Q: The target is the HTH-type transcriptional regulator SarZ from Petrotoga, with this sequence: MFRSTGSFMKKELESYNIGKGQFLFFMYLLKNGDGISQENLSEELNIDKGTTARALNVLINNNYVIKKVDTKDHRINRIYLTDKARKIEKEIEKLNIKWEEIMTYGISEEELKVFENVLDKMLNNLHNVKLKEEVK

The starting minibinder is: PPPRPRGRFSLARAFQYLFFQFFDPDGGDDDVDEDDELNDKIAALEMAREEVAEEIAARREERQ

Computed backbone of the complex, before any changes:
């Protein structure tokens, strides 16, 4: 089931020429608005600059995104969605909802609470590492 | 105009945040500071926790 689900989403995204590597960037722009700088997009998604640039280039080549040099600071590239991207927004959102329903099927509230507690513990462990480094 | 409320929380987004930070690293990139890498992992965990908490809340609202 999990493998079948993964193949389904990849196949649906391929019909739009959106690979797994570009999907996160595309959805971020749709949900949070375009016009963000390429550097800020990399920072918001916690993905390195090289990977961000390569993903955006694919989206540009498929005419989902355009890059414009900022009028005030010509070192800054701002990322905008095209009309093509806007036209498929609802279809992509439907795929996300379908994917979410498949992936979360059968997960109980008790399991989610356990998962939340695990995430809290991981956060505490990393915060302790950070505090230890700051005491230096 | 105010942005429309975007869909429900997404448990899949929780996994996506975690996968990008913990399972698909371009680790060893010299232009990434160790403090920045730690902060990035913390942010990913916080985003994932928020998505899980929103799912729990949504399920409780549906039972009412």
């Amino acid at each position: 089931m999990f493998r079948s689900t993964g193949s389904f989403m990849k196949k649906e995204l391929e019909s739009y020429n959106i690979g797994k590597g570009q999907f996160l960037f595309f959805m971020y722009l749709l949900k949070n608005g375009d016009g963000i700088s390429q550097e800020n997009l990399s920072e918001e998604l916690n993905i390195d600059k090289g990977t961000t640039a390569r993903a955006l280039n694919v989206l540009i080549n498929n005419n989902y995104v355009i890059k414009k040099v900022d009028t005030k600071d010509h070192r800054i590239n701002r990322i905008y969605l095209t009309d093509k991207a806007r036209k498929i927004e609802k279809e992509i959102e439907k795929l996300n909802i379908k994917w979410e329903e498949i992936m979360t099927y059968g997960i109980s509230e008790e399991e989610l609470k356990v998962f939340e507690n695990v995430l809290d513990k991981m956060l505490n462990n990393l915060h302790n590492v950070k505090l230890k480094e700051e005491v230096k | 105009p105010p942005p429309r409320p975007r869909g429900r929380f997404s448990l899949a987004r929780a996994f996506q945040y975690l996968f990008f930070q913990f399972f698909d690293p371009d680790g060893g990139d010299d232009d990434v500071d160790e403090d920045d890498e730690l902060n990035d992992k913390i942010a990913a965990l916080e985003m994932a926790r928020e998505e899980v908490a929103e799912e729990i809340a949504a399920r409780r609202e549906e039972r009412q």

A: All structures and outcomes here are computed predictions, not measurements.

Q: What does I42N+M47T+A53Y do to the starting binder?

A: Computed binding goes down. In the binder's second helix, Ile42 rests against target Leu126 and His127, while binder Met47 and Ala53 make only glancing contacts. The mutant cannot be placed reliably. A polar asparagine may suit that leucine poorly, but any of the edits could be responsible.

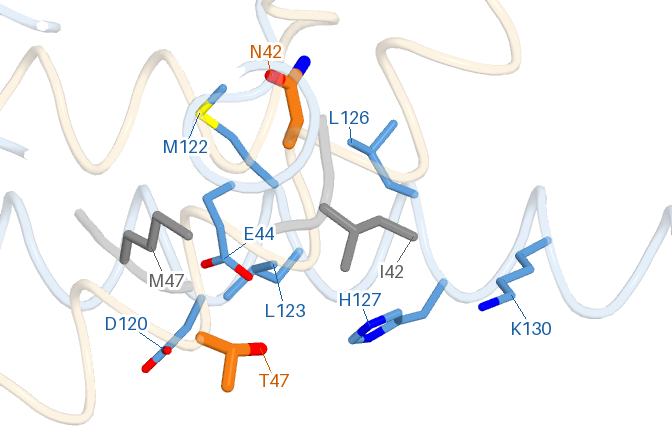
I42N and M47T near target Glu44, Leu126 and His127, with old side chains gray, new ones orange and target residues blue. These views use one predicted model apiece and draw its polar contacts as dashes; the text counts only contacts that most of the models share.

Q: And F9L?

A: It is predicted to be tolerated, but brings no gain and is not kept. Phe9, in a binder loop, only grazes target Glu100, and leucine sits more closely against it.

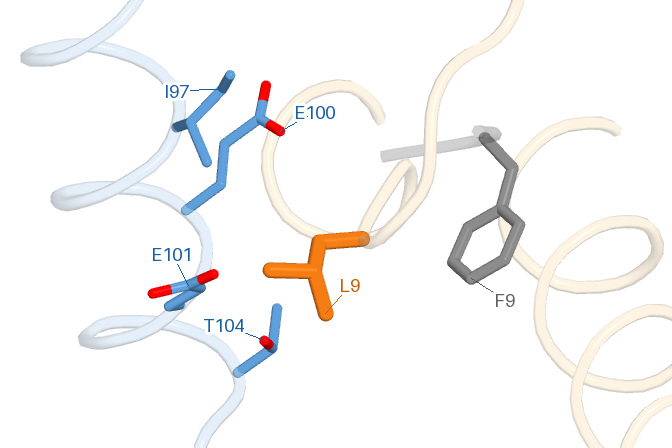
F9L beside target Ile97, Glu100 and Thr104.

Q: What about K41Q?

A: It scores level with the start, which stays. Lysine and glutamine at this second-helix position both just brush target Leu126, so the charge seems to matter little.

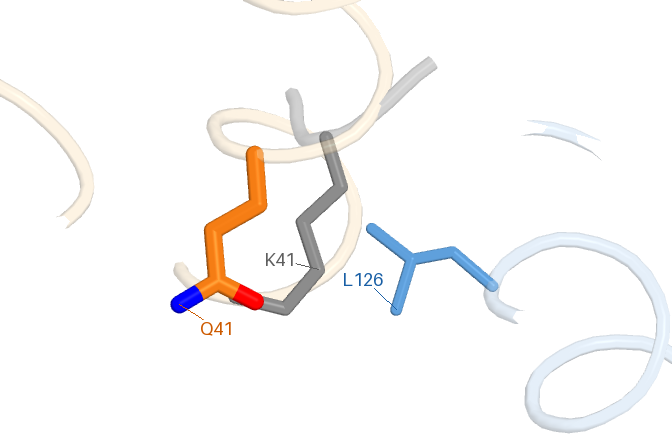
K41Q beside target Leu126.

Q: How does F9N+L38Y+V52Y fare?

A: It scores below the start. Binder Leu38 lies against target Leu126, Val129 and Lys130, and binder Val52 against target Leu112, Phe115 and Glu116. Tyrosines may be too bulky there, though the loop edit could contribute, and the mutant has no dependable pose to inspect.

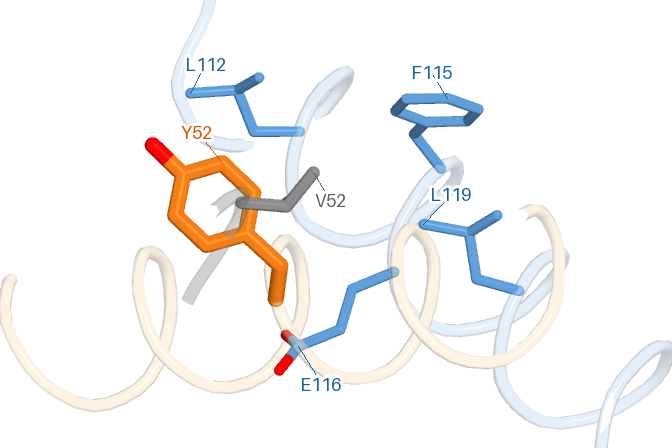
V52Y among target Leu112, Phe115, Glu116 and Leu119.

Q: What happens with P3S?

A: It is predicted to boost binding and becomes the best design so far. Neither proline nor serine holds a steady contact from this loop near the binder's N-terminus, so the contacts do not explain the gain.

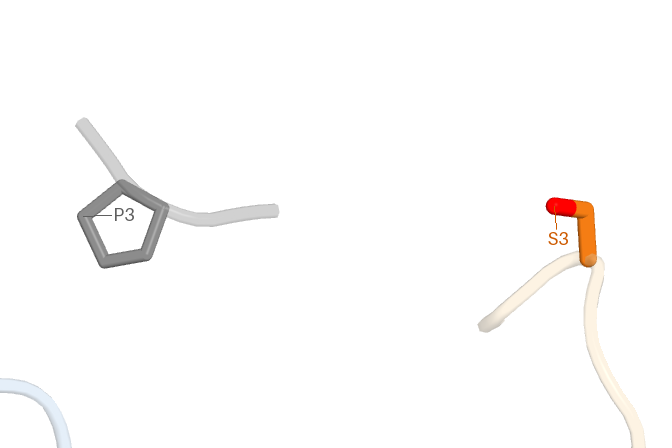
P3S, with no target residue near enough to draw.

Q: With Ser3 in the binder, what does L18F+E51I do?

A: Computed binding goes down sharply. Leu18, in the binder's first helix, lightly touches target Phe115 and Leu119, and binder Glu51 forms a salt bridge with target Lys31. Isoleucine cannot make that bridge, and phenylalanine may crowd its neighbours, but the mutant's placement is uncertain.

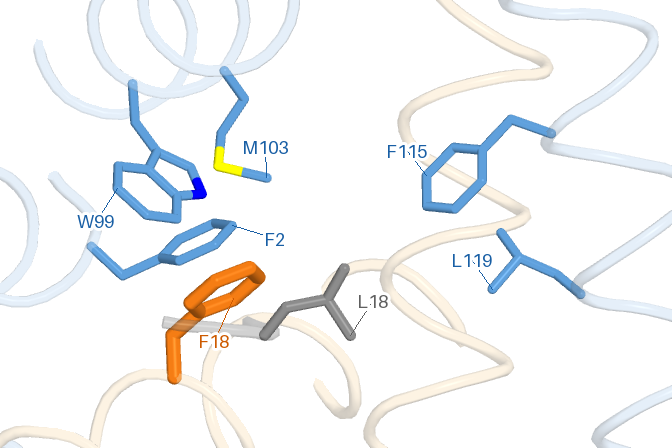
L18F near target Trp99, Met103, Phe115 and Leu119.

Q: And L18W+L45W?

A: The pair is predicted to be very damaging. Binder Leu45 nestles against target Met122, Leu123 and Leu126, and binder Leu18 sits by the same target helix. No reliable pose emerges; two tryptophans plausibly need more room than this hydrophobic surface offers.

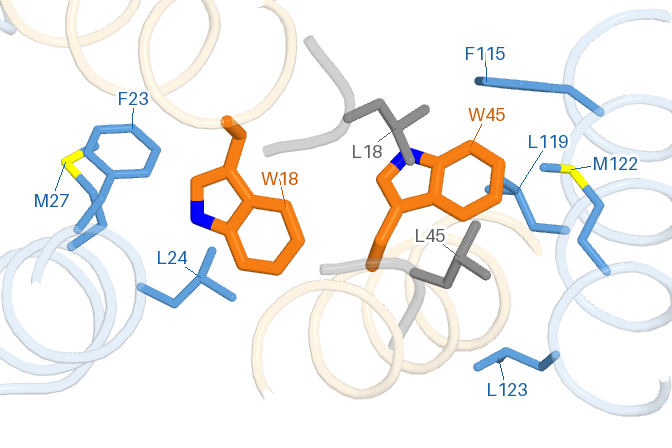
L18W and L45W among target Phe115, Leu119, Met122 and Leu123.

Q: What comes of N39D+I42M+R49K?

A: Computed binding goes up greatly, and all three second-helix edits carry forward. Binder Asp39 makes a salt bridge with target Lys130 where asparagine makes a hydrogen bond, although it also nears the like-charged target Asp48. Binder Met42 keeps target Leu126 and His127 and reaches Leu123 and Lys130 too. Binder Lys49 preserves arginine's salt bridge with target Asp120. The new charge pair and the longer, flexible methionine may both help, but no edit is tested alone.

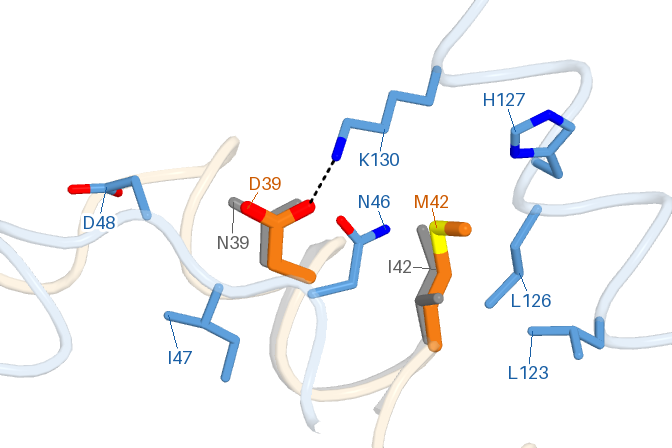
I42M and N39D near target Asp48, Leu123, Leu126 and Lys130.

Q: How does L11F+L38S+L45Y compare with that design?

A: It scores far below it. Binder Leu11 leans on target Glu100, Thr104 and Leu112, while binder Leu38 and Leu45 share target Leu126. Serine offers less hydrophobic surface and the rings add bulk, so a poor fit is plausible, though no trustworthy pose confirms it.

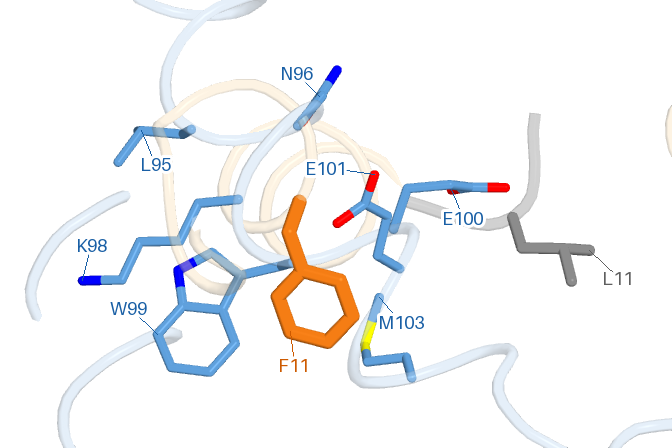
L11F near target Trp99, Glu100 and Met103.

Q: What about F9Q+V52W+A53N?

A: It is predicted to diminish binding severely. Binder Phe9 now lies across target Glu93, Asn96, Ile97 and Glu100, and binder Ala53 just skims target Glu116. Glutamine may lose the ring's packing, and tryptophan may overfill valine's place by target Leu112 and Phe115. The mutant's own contacts are unresolved.

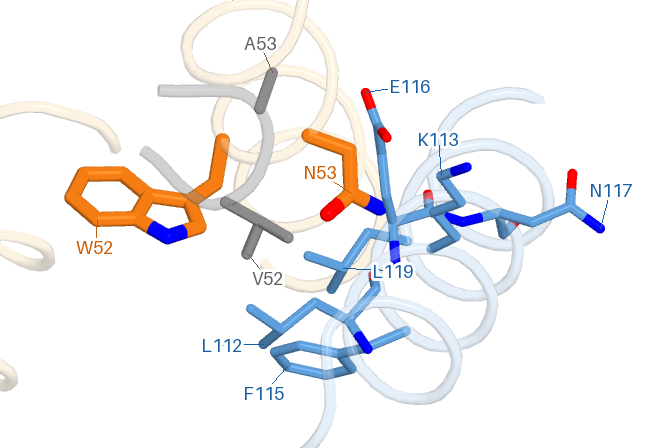
V52W and A53N by target Leu112, Phe115 and Glu116.

Q: And L38F+K41E+L45F?

A: Computed binding goes down steeply. Binder Lys41 is near target Lys20, so reversing its charge might seem helpful, yet the mutant finds no convincing pose. Any benefit may be outweighed by replacing both leucines beside target Leu126 with rigid rings.

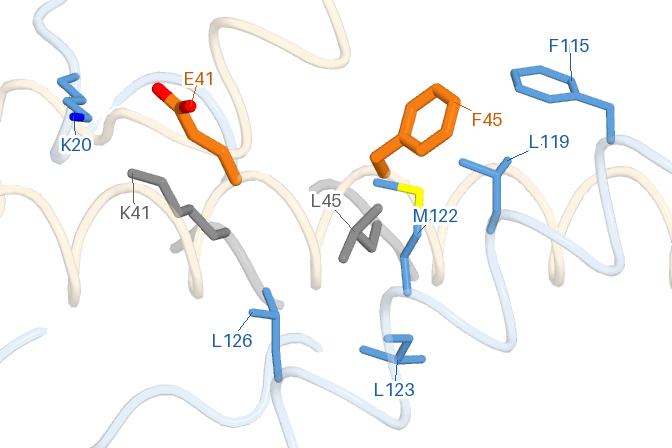
L45F and K41E with target Lys20, Met122, Leu123 and Leu126.

Q: What does Y17Q do?

A: This single edit is predicted to be highly damaging. Tyr17, in the binder's first helix, packs against target Leu24 and Met27. Glutamine instead contacts target Leu45 and hydrogen-bonds to its backbone, while the binder shifts and its Phe9 leaves target Glu93 and Ile97. The ring probably anchors the helix in a way the new hydrogen bond cannot replace.

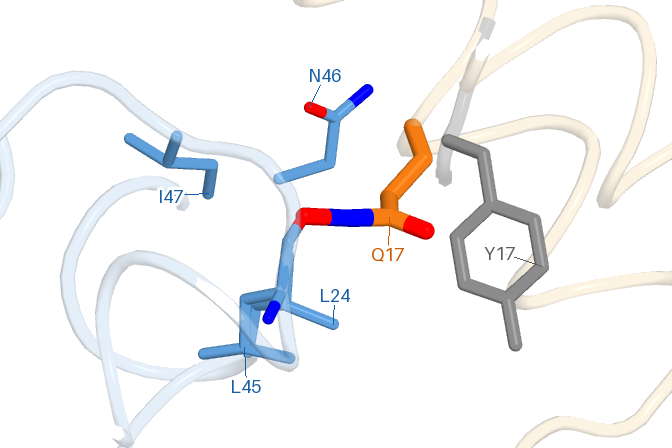
Y17Q near target Leu24, Leu45 and Ile47.

Q: How does R13Q+D35E+L45M turn out?

A: It scores far below the best design so far. Locally it looks reasonable: binder Gln13 trades arginine's like-charge contact with target Lys31 for a hydrogen bond to target Asn96, binder Glu35 grazes target Lys130, and binder Met45 adds target Leu119 to leucine's partners. But the pose moves, taking binder Phe9 off target Glu93, Asn96 and Ile97, which may cost more than the new contacts supply.

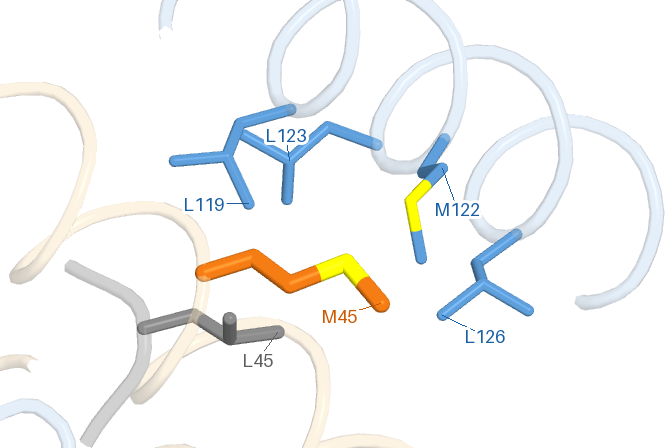
L45M among target Leu119, Met122, Leu123 and Leu126.

Q: What about F9V+F22L+D26Y?

A: It is predicted to diminish binding greatly. Binder Phe22 and Asp26 only brush target Leu126 and Lys20, respectively, so losing the broad contact of binder Phe9 is a natural suspect. With three edits and no settled pose, that remains a guess.

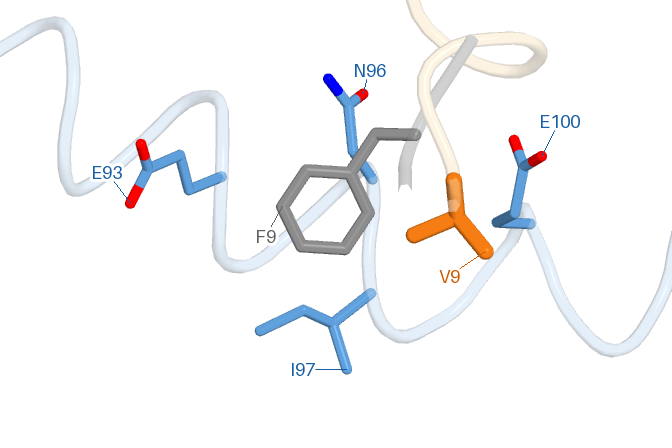
F9V beside target Glu93, Asn96, Ile97 and Glu100.

Q: And S10A+D40F?

A: The pair is predicted to be advantageous, and both edits are kept. Binder position 10 grazes target Glu100 either way. In the second helix, Asp40 makes only faint contacts, whereas Phe40 settles against target Gly21, Phe25, Ile47 and Thr51. A ring probably suits this largely nonpolar patch better than a carboxylate, though the edits are not separated.

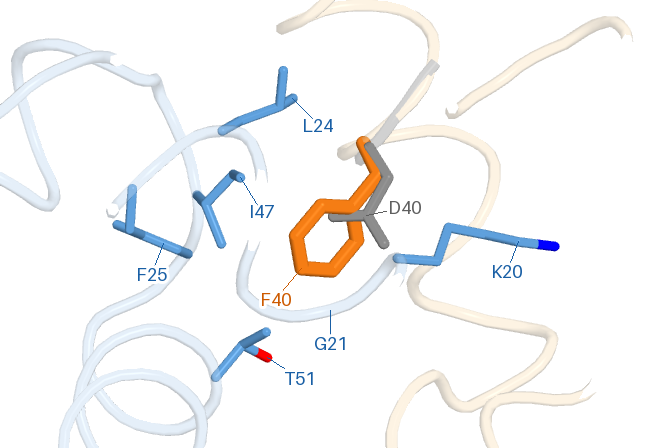
D40F among target Gly21, Phe25, Ile47 and Thr51.

Q: What does G27A change?

A: Computed binding holds about steady, and the glycine stays. In its binder loop, Gly27 skims target Lys10, Glu14 and Lys20, while alanine has no lasting contact. Elsewhere, a salt bridge to target Lys10 is lost and one to target Lys20 appears, perhaps balancing out.

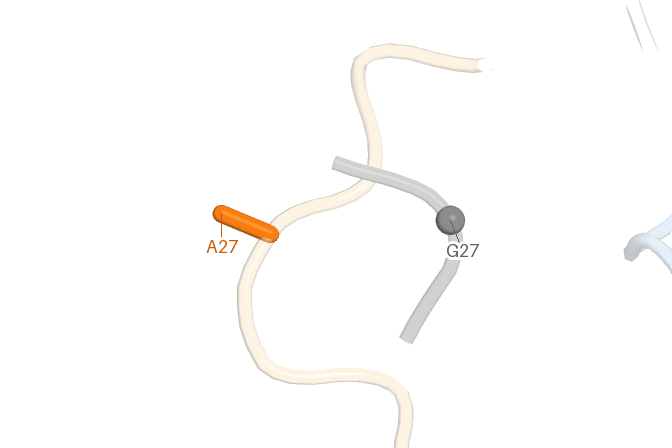
G27A, with no target residue close enough to show.

Q: How about A48R?

A: It scores far below the best design so far. Ala48, in the binder's second helix, lightly touches target Leu119. Arginine presses against that leucine and gains a salt bridge with target Glu100, but the binder moves, its Phe9 losing target Asn96 and Glu100 and its Leu11 losing target Thr104. A long, charged side chain apparently fits only by displacing other contacts.

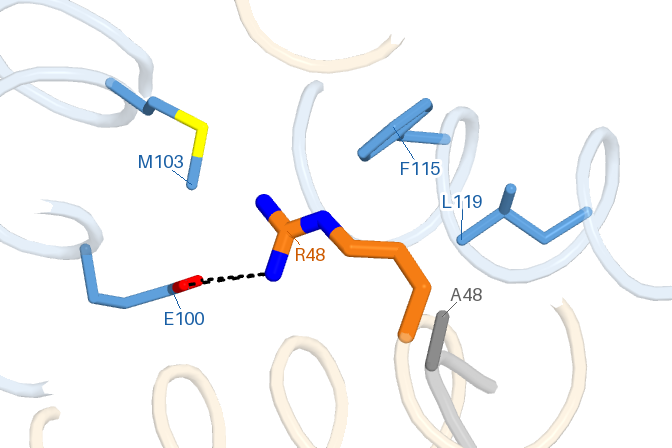
A48R near target Glu100, Met103, Phe115 and Leu119.

Q: What is the effect of R8L+E51R+R63M?

A: Computed binding goes down. Each edit removes a salt bridge: binder Arg8 with target Glu93, binder Glu51 with target Lys31, and binder Arg63 with target Glu109. The new Arg51 also puts a positive charge beside that lysine. Lost charge pairing is the likely cause, though each edit's share is unknown.

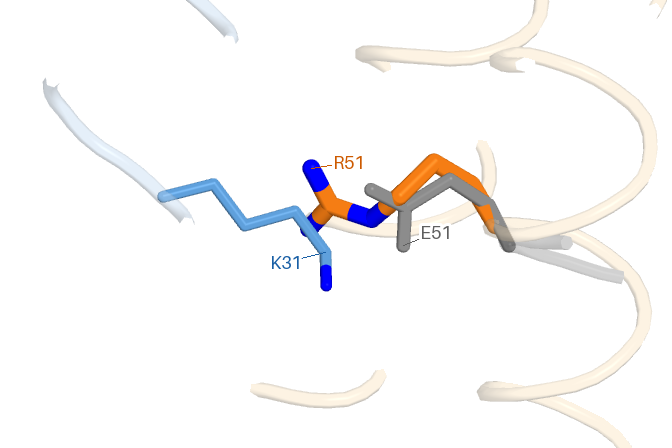
E51R beside target Lys31.

Q: And D29Y+E46Y+R60E?

A: It is predicted to be tolerated without improvement, so it is not kept. Binder Tyr29 stays on target Gly19 but loses aspartate's hydrogen bonds to the backbone of target Lys20 and Gly21. Binder Tyr46 meets target Leu123 as glutamate does, and binder Glu60 turns a salt bridge with target Glu109 into a like-charge pairing. Gains elsewhere, such as binder Asp31 hydrogen-bonding to target Gly21, may compensate.

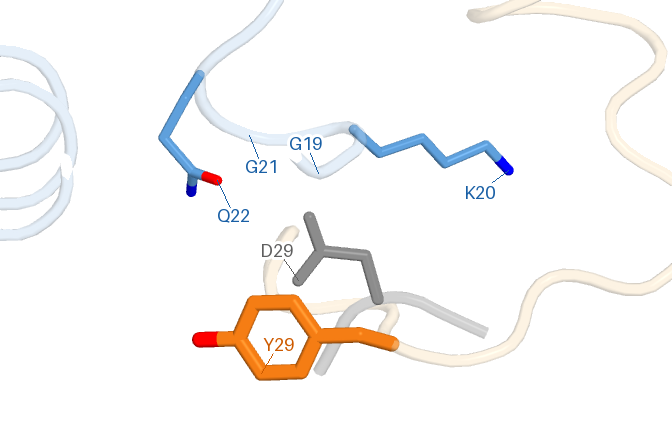
D29Y beside target Gly19, Lys20, Gly21 and Gln22.

Q: Which design is best overall?

A: The one carrying P3S+S10A+N39D+D40F+I42M+R49K, which scores far above the start and has a confidently predicted interface: PPSRPRGRFALARAFQYLFFQFFDPDGGDDDVDEDDELDFKMAALEMAKEEVAEEIAARREERQ

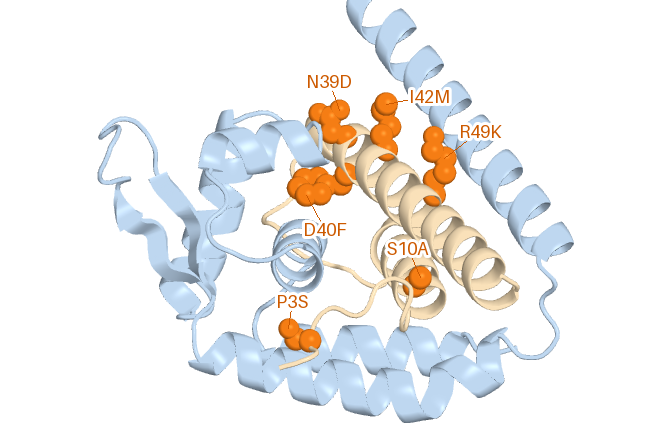
The final complex, with the target pale blue, the binder pale orange and side chains that differ from the start as orange spheres.

Q: What does this target want from a binder?

A: The predictions favor moderately sized aliphatic side chains along the target helix from Leu112 to Lys130, supplied by binder Leu38, Met42, Leu45 and Val52, with a small Ala48. Rings suit other patches: binder Tyr17 on target Leu24 and Met27, binder Phe40 by target Phe25 and Ile47, and binder Phe9 by target Ile97, although leucine is tolerated at position 9 in the starting design. Around this core, they favor opposite charges, pairing binder Arg8, Asp39, Lys49, Glu51 and Arg63 with target Glu93, Lys130, Asp120, Lys31 and Glu109, respectively. Binder Ser3 is favored for no visible reason.

The clearest things to avoid are glutamine at binder position 17 and arginine at 48, each of which gains a polar contact but shifts the pose. The predictions also lean against aromatic rings at binder positions 11, 18, 38, 45 and 52, and against removing the negative charge at 51, though that evidence comes only from combined edits.